# Hemagglutinin (Enterobacterales): minibinder design notes

Target, hemagglutinin from Enterobacterales (possibly one domain of it): MNEFLKQPDFGSQIKGNTQKTSKMYDGQSIYSAKSDIDKYIKKGDQIYLDGDHKNHLEIFDKRGNFRVVLNLDGSINDAKTKAAEGRKLK

Starting design, a minibinder: NPPPTEHQEEALNYFQYLVNVIEHAKTDAEVEDAFREIDEDQAEMTREMRADPKASKEDLRFLRNVFRTLRKLLKKRRKVVALMKLNQ

This is the structural model for those sequences.
Amino acid sequence: MNEFLKQPDFGSQIKGNTQKTSKMYDGQSIYSAKSDIDKYIKKGDQIYLDGDHKNHLEIFDKRGNFRVVLNLDGSINDAKTKAAEGRKLK
Amino acid sequence: NPPPTEHQEEALNYFQYLVNVIEHAKTDAEVEDAFREIDEDQAEMTREMRADPKASKEDLRFLRNVFRTLRKLLKKRRKVVALMKLNQ
């Protein structure tokens, strides 16, 4: 997560518009969106970096319901998004 | 105690999110924004739950209790922020 947040463009948008929380999921810290970010992240969304390969972000809403998987450039990962439908952040 | 229902789990996840918002509120404006967010979210979540045939009266009461607790915490945070201003 820290290395991604140092990147320009999407990484900088996430760094500047999220708050690191004390909540952990799958060994990764959850970040909370303080505002809408680009097209796909809304204020209150809960964000974590995939623990296995650390090459995509998993986005849940403020209630813990899955919304979308984003690549690290901010584009939608369609395959992982479809595979993760119905997941809940616990 | 039985495990929380799906609706109660959503309310608990929301509770955790809002507690983080409250703990990071440092100005009067941020506290008042959080009160507005709570008002909007309670209205929305209550409406959705009433429209869901799987939601029980117990789920609605649980949700109401979650928001009552969040408002208590935010009122306490308002006092903390007021004290921060006095110490400047």
């Amino acid at each position: 997560m820290n290395e991604f947040l140092k990147q320009p463009d999407f990484g900088s948008q996430i760094k500047g518009n999220t708050q690191k929380t004390s909540k952990m999921y799958d060994g990764q810290s959850i970040y909370s969106a303080k505002s809408d970010i680009d097209k796909y992240i809304k204020k209150g969304d809960q964000i974590y970096l995939d623990g296995d390969h650390k090459n995509h972000l998993e986005i849940f809403d403020k209630r813990g319901n899955f919304r979308v998987v984003l690549n690290l450039d901010g584009s939608i990962n369609d395959a992982k998004t479809k595979a993760a439908e119905g997941r809940k952040l616990k | 105690n039985p495990p929380p229902t799906e609706h109660q789990e959503e309310a608990l996840n929301y509770f955790q999110y809002l507690v983080n918002v409250i703990e990071h509120a440092k100005t009067d404006a941020e506290v008042e924004d959080a009160f507005r967010e709570i008002d909007e979210d309670q209205a929305e979540m209550t409406r959705e739950m009433r429209a869901d045939p799987k939601a029980s009266k117990e789920d609605l009461r649980f949700l109401r209790n979650v928001f009552r607790t969040l408002r208590k915490l935010l009122k306490k945070r308002r006092k903390v922020v007021a004290l921060m201003k006095l110490n400047q």

Every structure described here is a computed model, and every verdict on binding is likewise a prediction about the modelled interface, not a laboratory measurement.

## Helix 1 and helix 2 over Lys62 and Arg63

Step 1 combined E10D, Y17W and E44Y. On the binder's helix 1, Glu10 lay against the target's Arg63 and hydrogen-bonded to its Asn65, while Tyr17 packed on the target's Gly44 and Lys62. Glu44, on the binder's helix 2, only grazed Arg63. Together the mutations were predicted to be severely damaging, and the starting design remained the incumbent. The model no longer placed the binder reliably, so there were no new contacts to interpret. With three changes made at once, the loss cannot be assigned to any one of them.

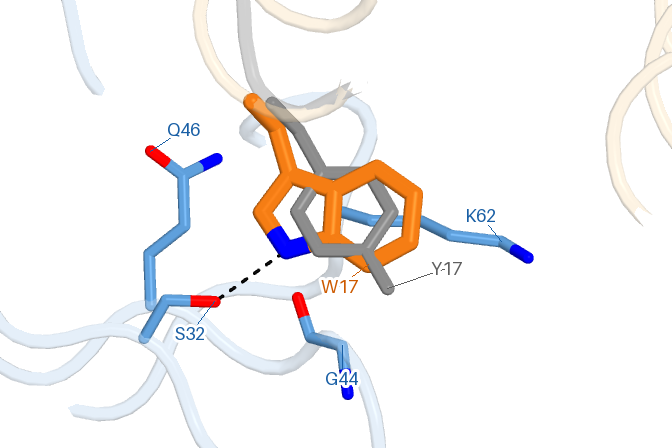
Close-up of Y17W near the target's Ser32, Gly44, Gln46 and Lys62, with the old side chain in gray, the new one in orange and the target's residues in blue. Throughout, dashed lines are the polar contacts of just the one model drawn; the description keeps to bonds found in a majority of the models.

Step 2 paired Y14L with D33E. The binder's Tyr14, on helix 1, packed on the target's Lys62; Asp33, on helix 2, had no lasting contact with the target. Predicted binding was improved, and the double mutant became the incumbent. Leu14 still packed on Lys62, and its backbone now hydrogen-bonded to that residue's backbone. Glu33 formed a salt bridge with the target's Lys43, probably because its longer acidic side chain could reach that positive charge. Elsewhere, the binder's Glu10 exchanged its hydrogen bond to Asn65 for a salt bridge with Arg63, Asn13 added a hydrogen bond to Gln46, and Glu37 switched its salt bridge from Lys62 to Lys43. Asn20 stopped packing on Thr21. The two mutations were not separated, so the gain belongs to the pair.

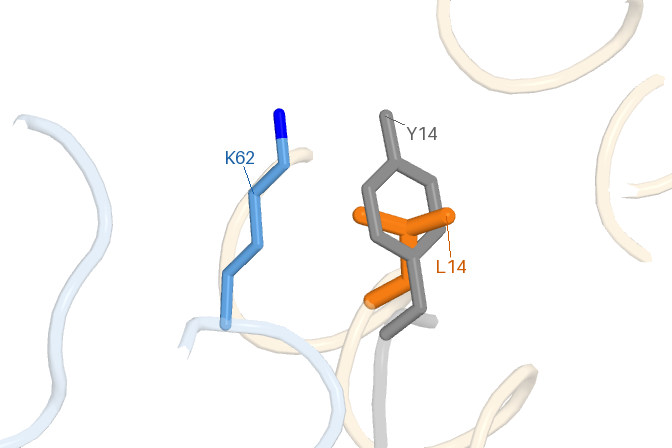
Close-up of Y14L beside the target's Lys62.

Step 3 tried E10F, N13V and M45Q on that incumbent. Glu10 now packed on the target's Arg63 and formed salt bridges with Arg63 and Lys88. Asn13, one turn further along helix 1, hydrogen-bonded to the target's Lys23 and Gln46 and to the backbone of Leu89, and packed on Arg63 and Gly64. Met45, on helix 2, packed on Arg63. Predicted binding was far weaker, and the incumbent was kept. No dependable arrangement of the complex emerged. One likely contributor is N13V, since valine's nonpolar side chain cannot make the hydrogen bonds that asparagine made, but the other two mutations may share the blame.

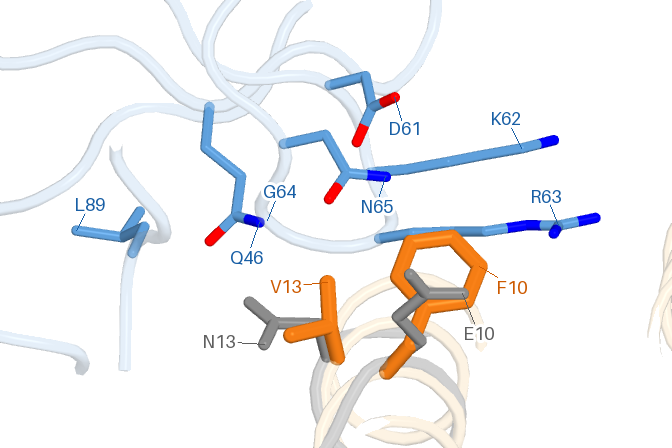
Close-up of N13V and E10F, laid onto the earlier design's pose, near the target's Gln46, Lys62, Arg63, Asn65 and Leu89.

Step 4 introduced H7Q and L14Y. The binder's His7 had no lasting contact with the target, whereas Leu14 packed on Lys62 and shared the backbone hydrogen bond with it. The pair was predicted to weaken binding, so the incumbent stayed. Gln7 also made no lasting contact. Tyr14 kept its packing on Lys62, but the backbone hydrogen bond disappeared. Several features of the starting design returned: Glu10 hydrogen-bonded to the target's Asn65, Asn20 packed on Thr21, and Glu37 bridged to Lys62. Because residue 7 touched nothing in either version, the result leans towards leucine at position 14, without proving it.

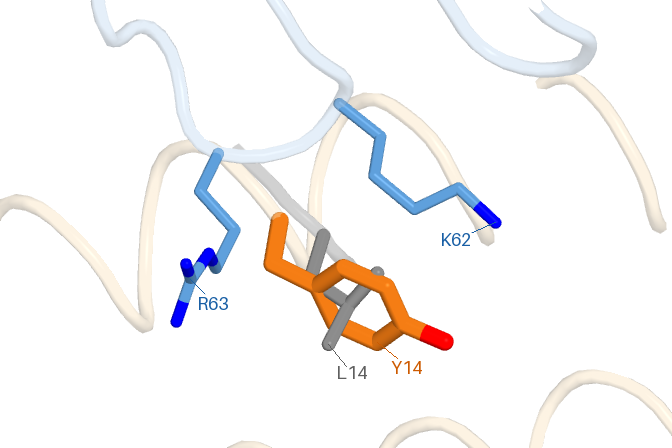
Close-up of L14Y near the target's Lys62 and Arg63.

## Acidic side chains facing Arg63 and Lys88

Step 5 brought E10D, E44L and E48F together. All three glutamates formed salt bridges with the target's Arg63, and Glu10 also reached Lys88. The combination was predicted to be highly damaging and was not carried forward. Again the model gave no trustworthy placement. E44L and E48F each removed a negative charge facing Arg63, which probably hurt, although the share of each mutation remains unknown.

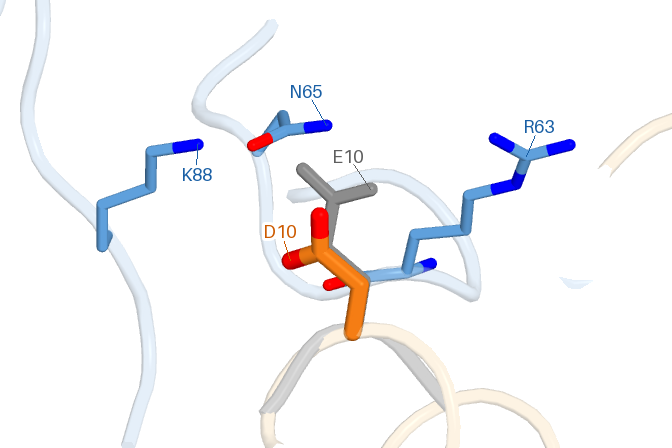
Close-up of E10D, laid onto the earlier design's pose, near the target's Arg63, Asn65 and Lys88.

Step 6 tested E6K with E10A. Glu6, near the start of the binder's helix 1, packed on the target's Lys88 and formed a salt bridge with it; Glu10 had its contacts with Arg63 and Lys88. Predicted binding was reduced, leaving the incumbent in place. Lys6 made only slight contact with Lys88, and Ala10 only slight contact with Arg63. The binder's Glu44 packed on Arg63, but Met45 no longer did, and Glu9 lost a salt bridge with Lys90. A lysine at position 6 puts like charges near each other, a plausible reason for the loss, though E10A changed at the same time.

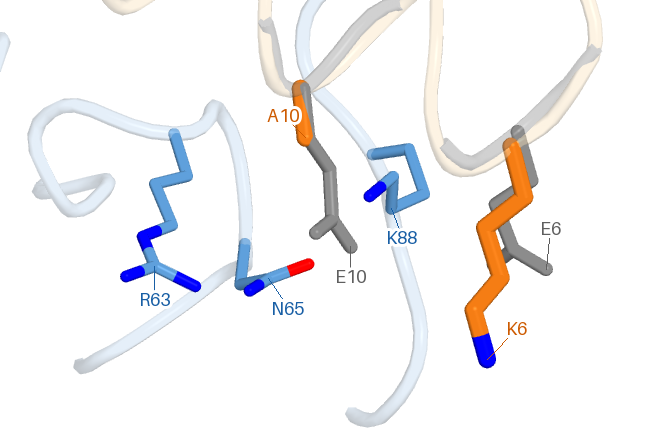
Close-up of E10A and E6K near the target's Arg63, Asn65 and Lys88.

Step 7 changed the binder's acidic residues again, with E6R, E10Q and E48R. The starting contacts were Glu6 with the target's Lys88, Glu10 with Arg63 and Lys88, and Glu48 with Arg63. Binding was predicted to be very much weaker, and the incumbent held. No usable set of contacts came out of the model. Two arginines had replaced acids next to basic target residues, so charge repulsion is a reasonable inference for the group as a whole.

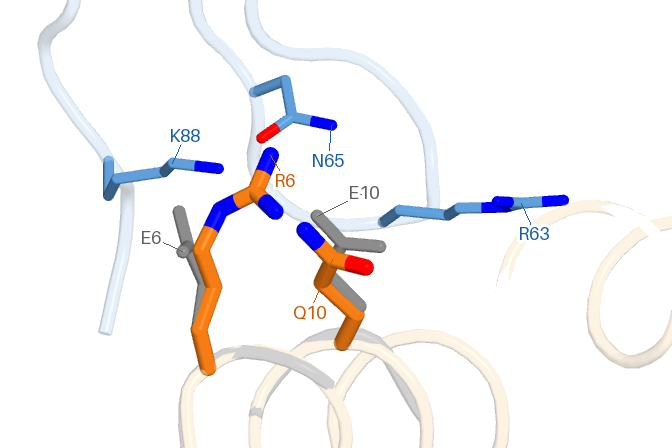
Close-up of E10Q and E6R, laid onto the earlier design's pose, near the target's Arg63, Asn65 and Lys88.

## Asn13, Tyr17 and the Lys43 contacts

Step 8 combined N13M, E33F and E37W. The binder's Asn13 held its hydrogen bonds to Lys23, Gln46 and the backbone of Leu89, while Glu33 and Glu37, both on helix 2, formed salt bridges with the target's Lys43. The mutations were predicted to be strongly damaging, and the incumbent was retained. The binder's position could not be modelled with confidence. The set gave up a polar side chain and two negative charges in a basic region, which likely mattered, but the individual effects cannot be told apart.

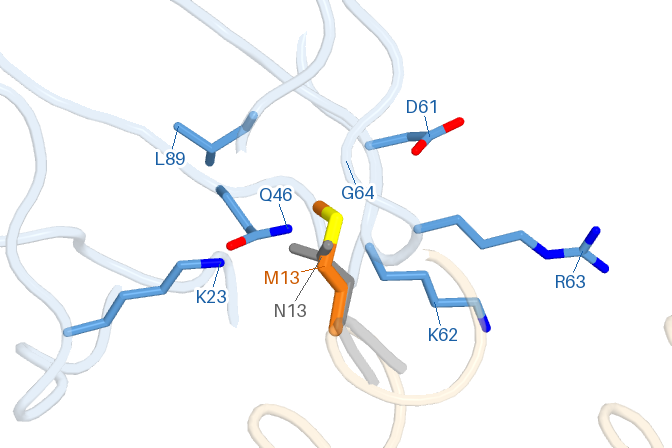
Close-up of N13M, laid onto the earlier design's pose, near the target's Lys23, Gln46, Arg63, Gly64 and Leu89.

Step 9 joined E6F to Y17L. Glu6 packed on and bridged to the target's Lys88, and Tyr17 packed on Gly44 and Lys62. Predicted binding was drastically reduced, so neither mutation was kept. The new contacts could not be read with any confidence. Phenylalanine has no charge to offer Lys88, and leucine lacks tyrosine's aromatic ring; either loss could have contributed.

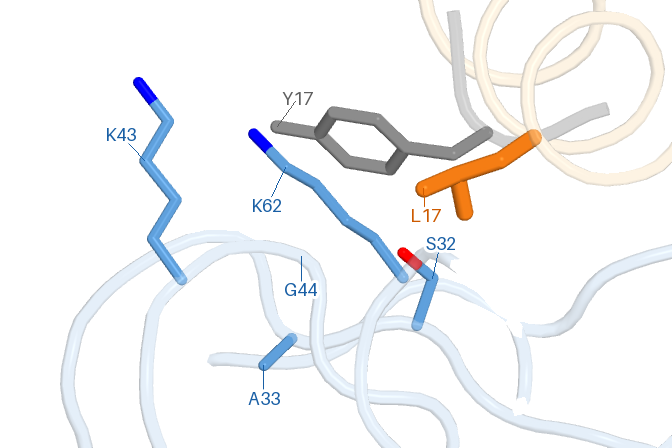
Close-up of Y17L near the target's Ser32, Lys43, Gly44 and Lys62.

Step 10 changed two acids on the binder's helix 2, with E33Y and E44D. Glu33 bridged to the target's Lys43, and Glu44 to Arg63. Together the mutations were predicted to be damaging, and the incumbent stood. Tyr33 did engage Lys43, packing on it and hydrogen-bonding to it, but Asp44 made only marginal contact with Arg63. The binder's Glu37 moved its salt bridge from Lys43 to Lys62. The shorter side chain of aspartate may explain the lost bridge at position 44, and Tyr33's new contacts evidently did not compensate for the overall change.

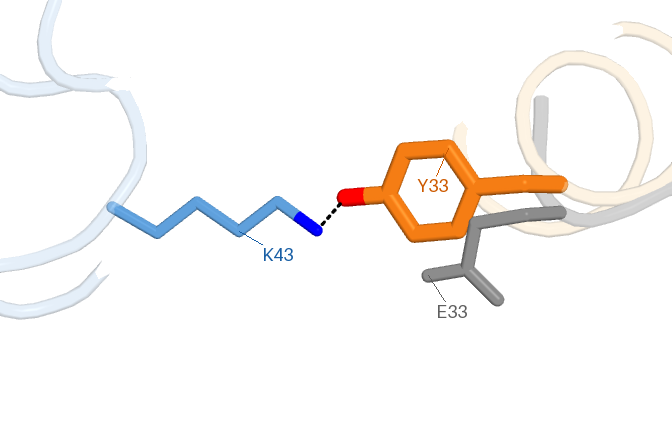
Close-up of E33Y beside the target's Lys43.

Step 11 put E10F with M45D. Glu10 packed on the target's Arg63 and bridged to Arg63 and Lys88, while Met45 packed on Arg63. Binding was predicted to be far weaker, and the incumbent was unchanged. Once more there was no reliable pose. An aspartate near Arg63 might have looked favorable on charge alone, so the contacts do not explain the size of this loss.

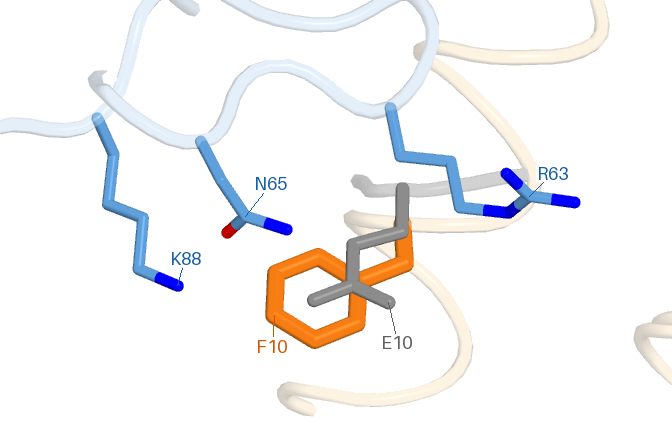
Close-up of E10F near the target's Arg63, Asn65 and Lys88.

## Helix 1 beyond the direct contacts

Step 12 introduced three tyrosines on the binder's helix 1: H7Y, L12Y and L18Y. None of the original residues had a lasting contact with the target. Predicted binding was stronger, and the triple mutant became the new incumbent. Tyr7 and Tyr12 still made no lasting contact, and Tyr18 only brushed the target's Lys62. The binder's Leu14 gained packing on Arg63 but lost its backbone hydrogen bond with Lys62, and Glu44 lost its salt bridge with Arg63. These contacts do not account for the gain, nor do they show which tyrosine mattered.

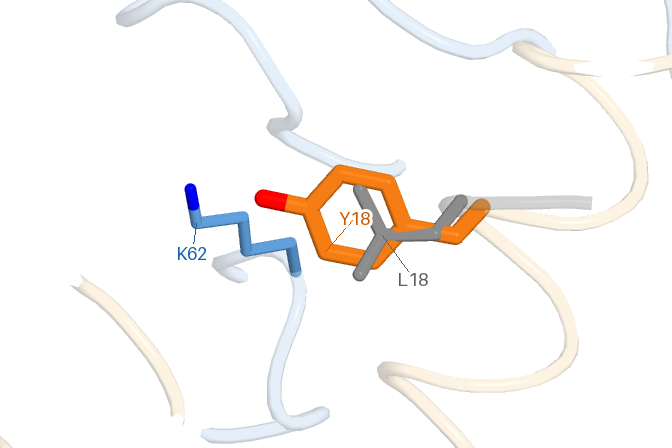
Close-up of L18Y beside the target's Lys62.

Step 13 applied E6S, E37Y and M45F to the new incumbent. There, Glu6 had only a faint contact with the target's Lys88, Glu37 bridged to Lys43, and Met45 packed on Arg63. The set was predicted to weaken binding and was dropped. Ser6 hydrogen-bonded to Lys88, Phe45 still packed on Arg63, and Leu14 regained its backbone hydrogen bond with Lys62. Tyr37, however, made little contact with Lys43. The loss of that salt bridge is a likely contributor, since tyrosine is uncharged there.

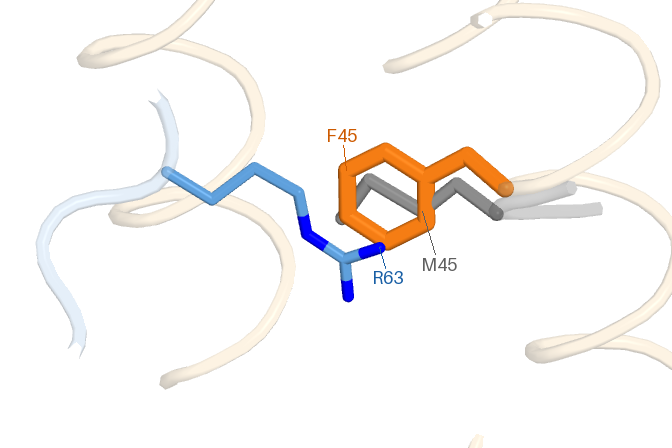
Close-up of M45F beside the target's Arg63.

## Gln16, Glu10 and the supporting positions

Step 14 combined Q16D with K26T. The binder's Gln16, on helix 1, hydrogen-bonded to the target's Lys23 and packed on it; Lys26, in a loop, had no lasting contact. Predicted binding was essentially unchanged, and the incumbent was kept. Asp16 replaced the hydrogen bond with a salt bridge to Lys23, while Thr26 remained clear of the target. Both side chains at position 16 can satisfy a lysine, which may be why the exchange was neutral.

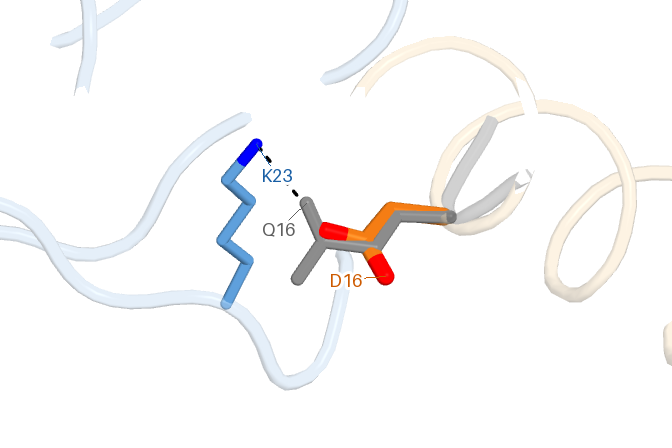
Close-up of Q16D beside the target's Lys23.

Step 15 paired E10A with L83V. Glu10 packed on the target's Arg63 and bridged to Arg63 and Lys88; Leu83, on the binder's helix 3, had no lasting contact. The pair was predicted to be tolerated, with no real gain or loss, so the incumbent stayed. Ala10 kept some packing on Arg63 but had no charge for a salt bridge, and Val83 touched nothing. Leu14 recovered its backbone hydrogen bond with Lys62, and Glu44 its salt bridge with Arg63. That recovered bridge may have offset the charge lost at position 10.

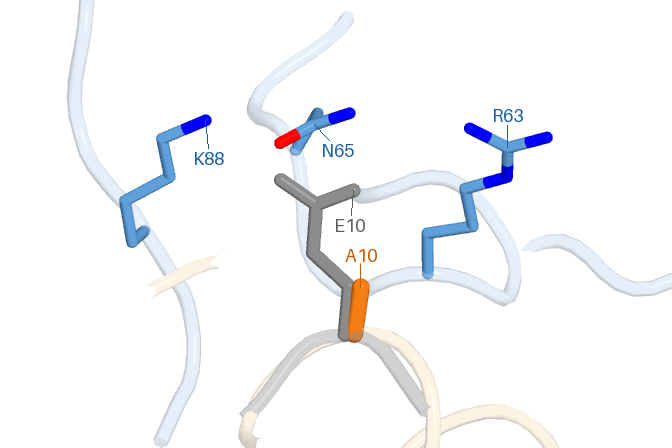
Close-up of E10A near the target's Arg63, Asn65 and Lys88.

Step 16 returned to Q16D, this time with I38L. Gln16 had the same contacts with the target's Lys23, and Ile38, on the binder's helix 2, had no lasting contact. Predicted binding was again about the same, and the incumbent was not replaced. Asp16 packed on Lys23 and formed a salt bridge with it, and Leu38 stayed away from the target. The result agreed with the earlier test: an acid and an amide appear interchangeable here.

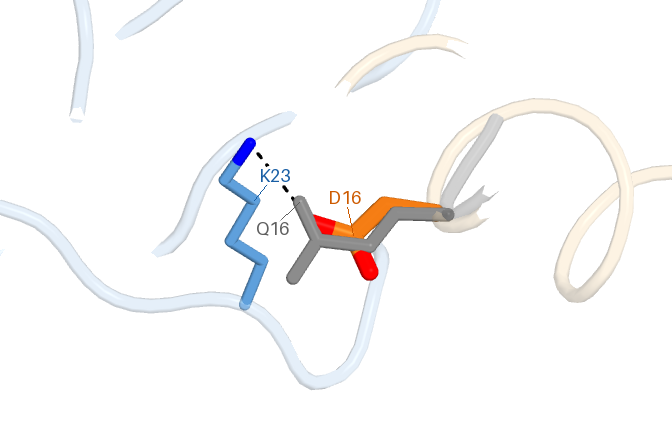
Close-up of Q16D beside the target's Lys23.

The overall best was therefore the step 12 design, which carried H7Y, L12Y, Y14L, L18Y and D33E. Its predicted binding was far stronger than that of the starting design.

Final design: NPPPTEYQEEAYNLFQYYVNVIEHAKTDAEVEEAFREIDEDQAEMTREMRADPKASKEDLRFLRNVFRTLRKLLKKRRKVVALMKLNQ

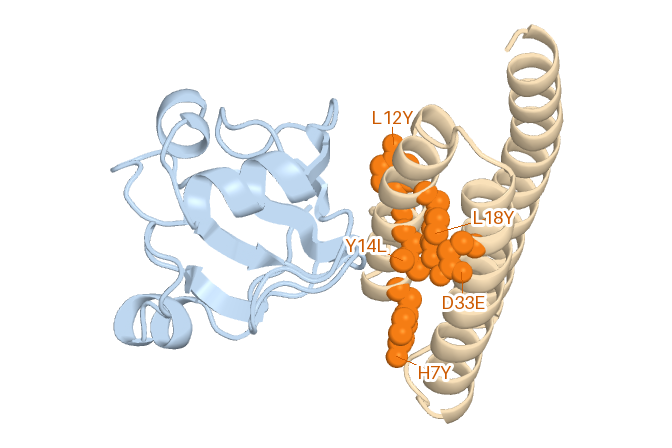
The whole final complex, with the target in pale blue, the binder in pale orange, and the side chains that differ from the start shown as orange spheres.

## What this target wants from a binder

The modelled site is rich in lysine and arginine, and the predictions favor a binder that meets it with well-placed acids. On helix 2, Glu37 faced Lys43, Asp41 faced Lys62 and Glu48 faced Arg63 in the final model. Replacements at 37 and 48 appeared only in losing combinations, so keeping those acids is the safer choice; Asp41 was never tested. Glutamate at 33 arrived with an improvement, and the aromatic replacements there came with losses. Glu44 is less clear: its replacements all accompanied weaker predictions, yet the best design had lost its salt bridge.

On helix 1, the predictions favor Asn13 for its polar contacts, Tyr17 for packing on Gly44 and Lys62, and Leu14 over tyrosine. Position 16 accepted either glutamine or aspartate opposite Lys23. Glu10 made good contacts, but alanine was tolerated in the final background, so its charge does not look indispensable. At position 6, basic residues near Lys88 are best avoided; phenylalanine and serine also came with losses, always alongside other mutations. Met45 packed on Arg63, and none of its replacements coincided with a gain, even the phenylalanine that preserved the packing.

Finally, the tyrosines at 7, 12 and 18 helped as a group while scarcely touching the target. Positions outside the direct interface therefore deserve testing too, even when the contacts cannot say why they matter.